Scientist: The binder covers a largely hydrophobic patch of helices, edged by loops, on a gene transfer agent family protein from the Rhizobium/Agrobacterium group.

The target is: MTPPKSLGEVTLPFGDGEYTFNLTWELACSWERDNGRSLFSTFNQMVQARAAMLIDIRSILHLGLVGGGMTPIEATSKVKTWVENRPIAESMPTVLTVVESFLFGTDKDVDTADG

The starting 65-residue minibinder is: SEVKLSPKQQEMLEEVIKKYREAAKTGSEAAFEEFKKAFRKLLSTLSREEAKQAKGAFIKYMASQ

Here is the predicted structure of the unmutated complex.
């Protein structure tokens, strides 16, 4: 049985290919519990000040991959290779899109509703 | 925010805020999906640029809660 798709599921270029990210409400709440900080405040800082902790970028992309269907072990390997071992500027657009998609859906979702 | 909303769009925004508060209060995935549906309905009435500005303004609102 395929799990229901959330409105925030997005497929993006990441590292060596395209990967599906789906940061769900449950995963976002888990992130906040684990980090002791508001995801929304963190995201606002990323958008407004272009400032982000490296561990936040890594952890958000990891959870997005897991929510998109990747096993936790595989997701850990992917973020190690393509986030931790790469210039962080490569990951900033990706993490912003993942959280924006979680919050609002994608422009594709809006266009798809019309068509 | 700098986005001007029609009276109908303002009503939609009030519904978005209500749904967000419900989702935040309950922690419910279903309530959060209802919030997203309401927001997407509002966004569908806006130009691409207006939608971008509305998202930015709402991010600031959420961060202040």
């Amino acid at each position: 049985m395929t799990p229901p798709k959330s409105l925030g599921e997005v497929t993006l270029p990441f590292g060596d290919g395209e990967y599906t990210f789906n940061l769900t409400w449950e995963l976002a709440c888990s992130w906040e519990r684990d980090n002791g900080r508001s995801l929304f405040s963190t995201f606002n800082q990323m958008v407004q000040a272009r400032a982000a902790m490296l561990i936040d970028i890594r952890s958000i992309l990891h959870l997005g991959l897991v929510g998109g269907g990747m096993t936790p072990i595989e997701a850990t390997s992917k973020v190690k290779t393509w986030v931790e071992n790469r210039p962080i500027a490569e990951s900033m657009p990706t993490v912003l899109t993942v959280v924006e998609s979680f919050l609002f859906g994608t422009d594709k979702d809006v266009d798809t509703a019309d068509g | 925010s700098e986005v001007k909303l029609s009276p109908k769009q303002q009503e939609m925004l009030e519904e978005v805020i209500k749904k967000y508060r419900e989702a935040a209060k309950t922690g419910s995935e279903a309530a959060f999906e209802e919030f997203k549906k309401a927001f997407r309905k509002l966004l569908s009435t806006l130009s691409r640029e207006e939608a971008k500005q509305a998202k930015g303004a709402f991010i600031k609102y959420m961060a202040s809660q």

Colleague: All structures and binding outcomes here are computer predictions, not measurements.

Scientist: What does M62I do, in the binder's third helix?

Colleague: It is expected to reduce affinity. Met62 rests against the target's Phe40, Leu103 and Phe104, but the isoleucine candidate cannot be placed reliably, leaving the cause unclear.

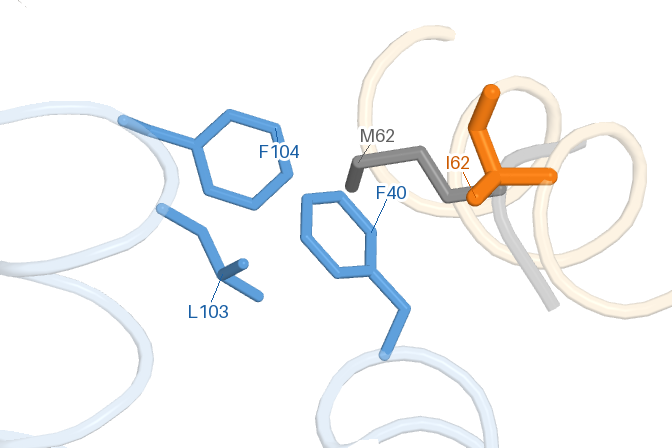
M62I near target Phe40, Leu103 and Phe104, with the old side chain gray, the new orange and target residues blue. Here and below, any dashes link polar atoms that lie close in one sampled model; the text goes by what most predictions agree on, which may be fewer bonds.

Scientist: And F35Y, in the second helix?

Colleague: Computed binding goes up, making this the current lead. Phe35 only grazes the target's Leu103, whereas tyrosine sits against it and hydrogen-bonds to its backbone. The added hydroxyl probably anchors the ring.

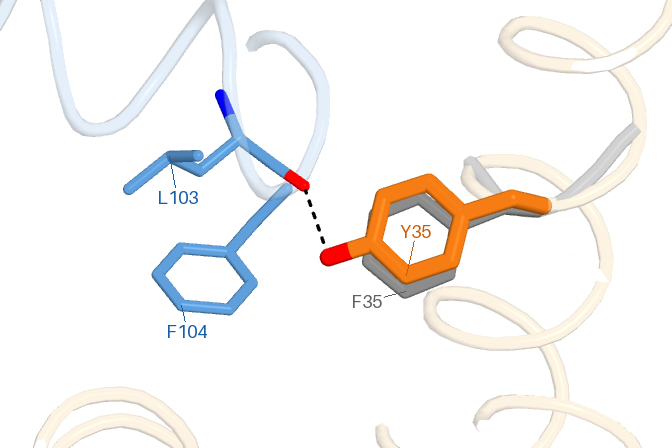
F35Y beside target Leu103 and Phe104.

Scientist: What about Y20L, F32I and F58L, one per helix?

Colleague: That candidate falls far behind in the prediction, with no dependable placement. The three rings it removes together cover the target's Trp25, Phe40 and Phe102. Smaller aliphatic groups may fit those aromatics poorly, though no single mutation can be blamed.

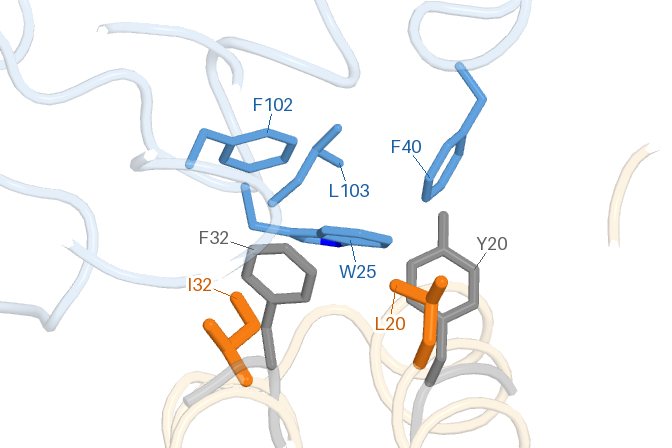
Y20L and F32I overlaid on the earlier pose, with target Trp25, Phe40, Phe102 and Leu103.

Scientist: Suppose S28T in the loop joins R40Q in helix two and M62V in helix three?

Colleague: They are predicted to boost binding greatly, and all enter the current lead. Arg40's salt bridge to the target's Asp107 gives way to glutamine hydrogen bonds with the backbone of Phe104 and Gly105. Thr28, like serine, just brushes target Trp25, and Val62 lacks methionine's steady contact with target Phe40 here. The backbone bonds may explain the gain, but their effect isn't isolated.

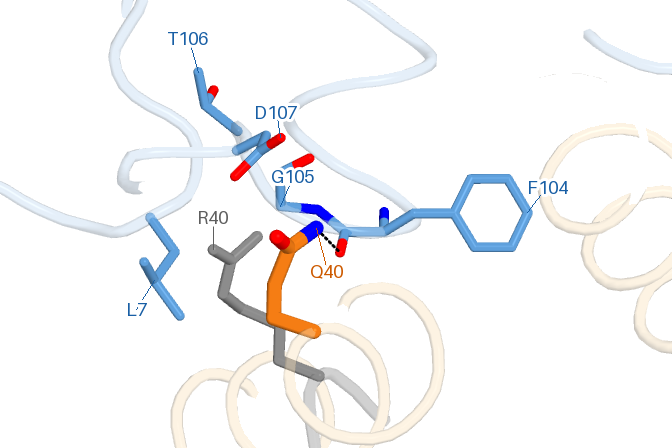
R40Q among target Leu7, Phe104, Gly105, Thr106 and Asp107.

Scientist: How does K55Q fare, in helix three?

Colleague: It is expected to be a much weaker binder. Lys55 lies against the target's Phe104 and forms a salt bridge with its Glu100. Neutral glutamine cannot pair charges, which may be why no convincing complex emerges.

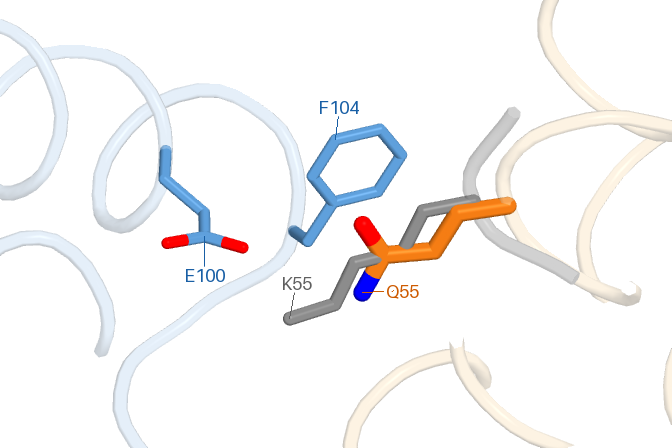
K55Q overlaid on the earlier pose, with target Glu100 and Phe104.

Scientist: And G27L, in the loop?

Colleague: Computed binding goes down. Gly27's backbone hydrogen-bonds to the target's Trp25, which leucine hardly reaches. The binder's Glu29 and Glu33 also lose bonds to the target backbone. Glycine's flexibility probably allows a loop shape that leucine resists.

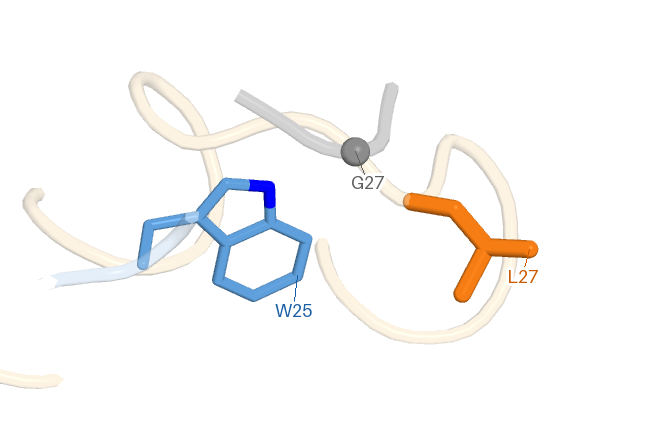
G27L beside target Trp25.

Scientist: What happens with A63I, near the end of helix three?

Colleague: It is expected to enhance affinity, and joins the current lead. Alanine makes no lasting contact, while isoleucine reaches the target's Ser41 and Asn44, apparently filling space that a methyl group leaves empty.

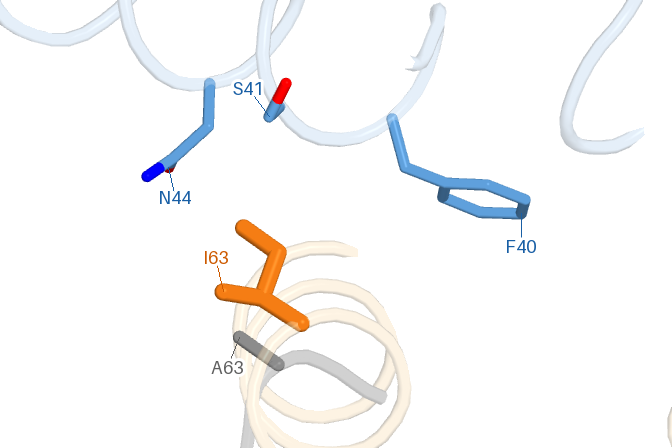
A63I with target Phe40, Ser41 and Asn44.

Scientist: What of T28S in the loop, F39M in helix two and I59V in helix three?

Colleague: Predicted binding drops sharply, and the placement becomes uncertain. Thr28 scarcely meets the target, but Phe39 and Ile59 both press on its Phe104, with Ile59 also covering its Phe43 and Asn44. Thinning that hydrophobic cluster is a plausible cause, though the mutations aren't separated.

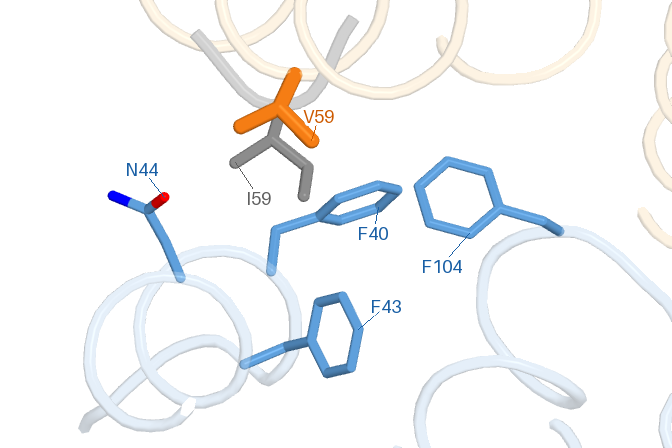
I59V overlaid on the earlier pose, with target Phe40, Phe43, Asn44 and Phe104.

Scientist: And K36I, in helix two?

Colleague: It comes out far behind in the prediction. Lys36 stretches along the target's Leu7, Phe104 and Gly105, while isoleucine yields no trustworthy arrangement. A shorter side chain that branches near the backbone may fit poorly there.

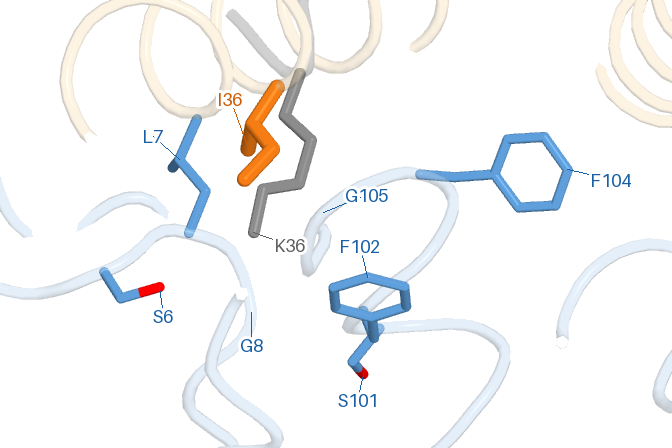
K36I overlaid on the earlier pose, with target residues including Leu7, Phe104 and Gly105.

Scientist: Back in helix three, what does I63F do?

Colleague: It is predicted to diminish binding. Phenylalanine keeps isoleucine's contacts with target Ser41 and Asn44 and adds Phe40, so the contacts don't explain the decline. Touching more residues need not mean fitting better.

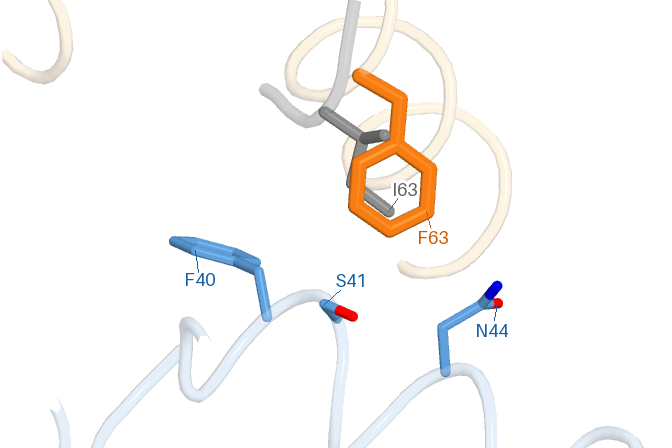
I63F with target Phe40, Ser41 and Asn44.

Scientist: How about E33Y and Q40N in helix two, together with I63W?

Colleague: Computed binding falls steeply, and the binder sits differently. Glu33's hydrogen bonds to target Ser6 and Leu7 are replaced by a tyrosine contact with Phe104. Asn40 lacks glutamine's backbone bonds, and Trp63 lands on another target patch, around Arg50, Ala51, Met92 and Leu96. Lost anchors and added bulk could both contribute.

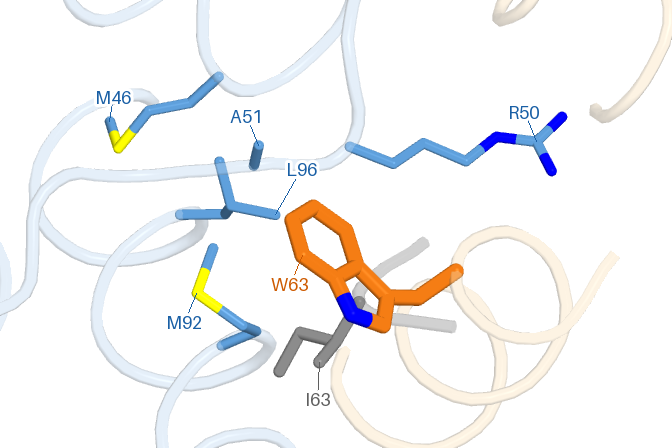
I63W with the old binder overlaid on the new pose, near target Met46, Arg50, Ala51, Met92 and Leu96.

Scientist: And S44K, further along helix two?

Colleague: Predicted binding is about unchanged, so serine stays. Ser44 has no consistent partner and lysine only skims the target's Lys108, suggesting a peripheral position.

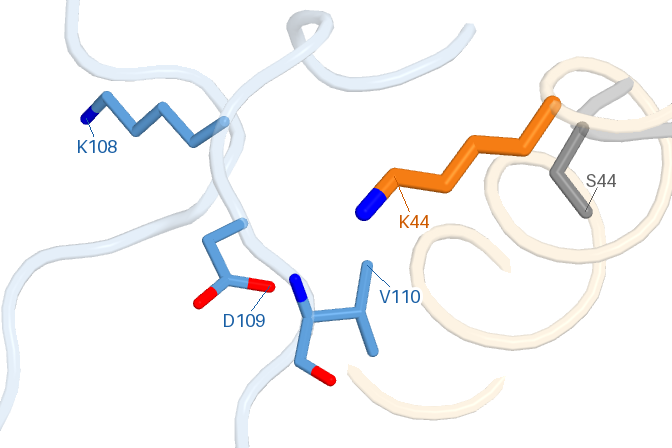
S44K near target Lys108, Asp109 and Val110.

Scientist: What does K36Q give, in the same helix?

Colleague: It comes out roughly level in the prediction, and the current lead keeps lysine. Glutamine preserves the contacts with target Leu7, Phe104 and Gly105 and bonds to Phe102's backbone, although the binder's Glu33 loses its bond to Leu7. Set beside isoleucine, this suggests that a slender, flexible shape matters more than charge.

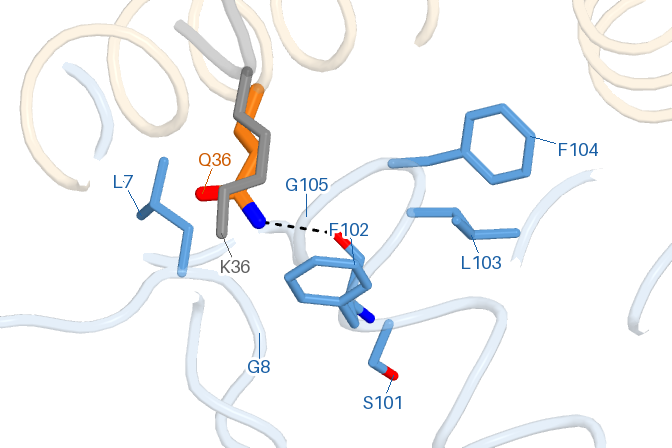
K36Q with target residues including Leu7, Phe102, Phe104 and Gly105.

Scientist: And E29D and K36I in helix two, plus V62I in helix three?

Colleague: This candidate is expected to bind far more weakly. The shorter aspartate loses Glu29's bond to the backbone of target Trp25. Ile36 still meets target Leu7 and Phe104 but misses Gly105, and Ile62 lacks the contact with target Phe40 that valine makes in the current lead. K36I alone causes a large predicted loss, so it may account for much of this.

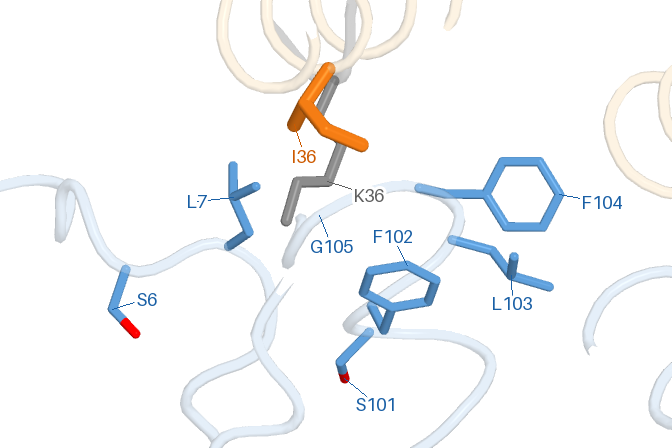
K36I with target residues including Leu7, Phe104 and Gly105.

Scientist: What about Q40H, in helix two?

Colleague: Modelled affinity goes down. Glutamine's hydrogen bonds to the backbone of target Phe104 and Gly105 vanish, and histidine finds no stable partner. Its rigid ring probably cannot match the reach and geometry of glutamine's amide.

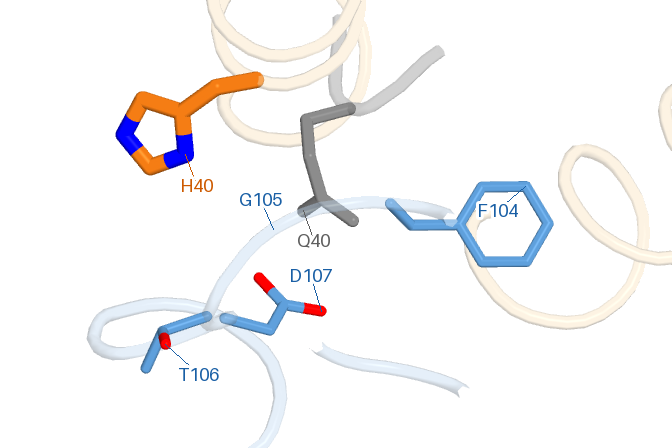
Q40H near target Phe104, Gly105, Thr106 and Asp107.

Scientist: And F32M, earlier in that helix?

Colleague: It is predicted to diminish binding severely. Both side chains touch the target's Trp25 and Phe102, so the partners alone don't explain it. A flat ring may nest against those aromatics better than a flexible chain.

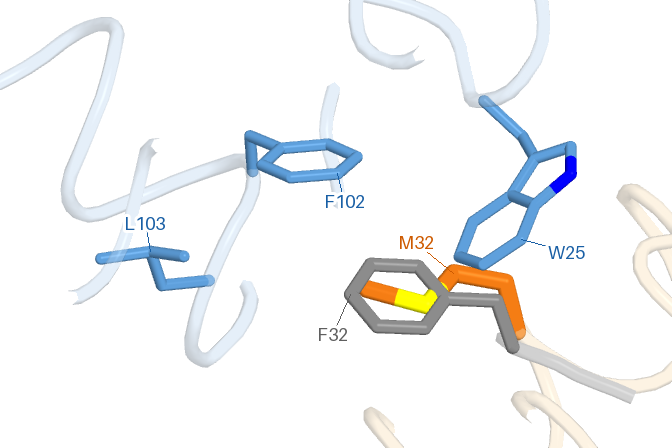
F32M with target Trp25, Phe102 and Leu103.

Scientist: Which design comes out best overall?

Colleague: The one carrying S28T, F35Y, R40Q, M62V and A63I. It is expected to be a far stronger binder than the start, with a confidently predicted interface.

Its sequence is: SEVKLSPKQQEMLEEVIKKYREAAKTGTEAAFEEYKKAFQKLLSTLSREEAKQAKGAFIKYVISQ

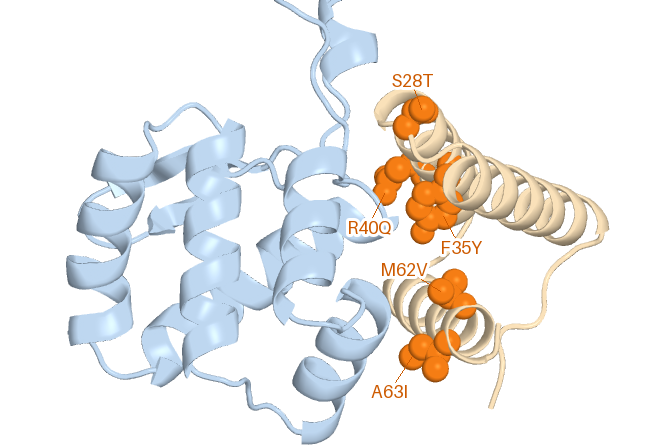
The final complex, with the target pale blue, the binder pale orange and side chains that differ from the start as orange spheres.

Scientist: So what does this target want from a binder?

Colleague: The predictions favor hydrophobic cover for its aromatics, especially the binder's Phe32 against target Trp25 and Phe102. Binder Tyr20 and Phe58 cover target Phe40, and binder Phe39 and Ile59 cover target Phe104, though those four are only changed in combinations.

They also favor polar anchors: the binder's Gly27 bonding to the target's Trp25, its Glu29, Tyr35 and Gln40 bonding to target backbone, and its positive Lys55 paired with target Glu100. Binder position 36 suits lysine or glutamine, and position 63 suits medium-sized isoleucine. They argue against leucine at 27, losing the ring at 32, isoleucine at 36, histidine at 40, losing the charge at 55 and aromatic bulk at 63.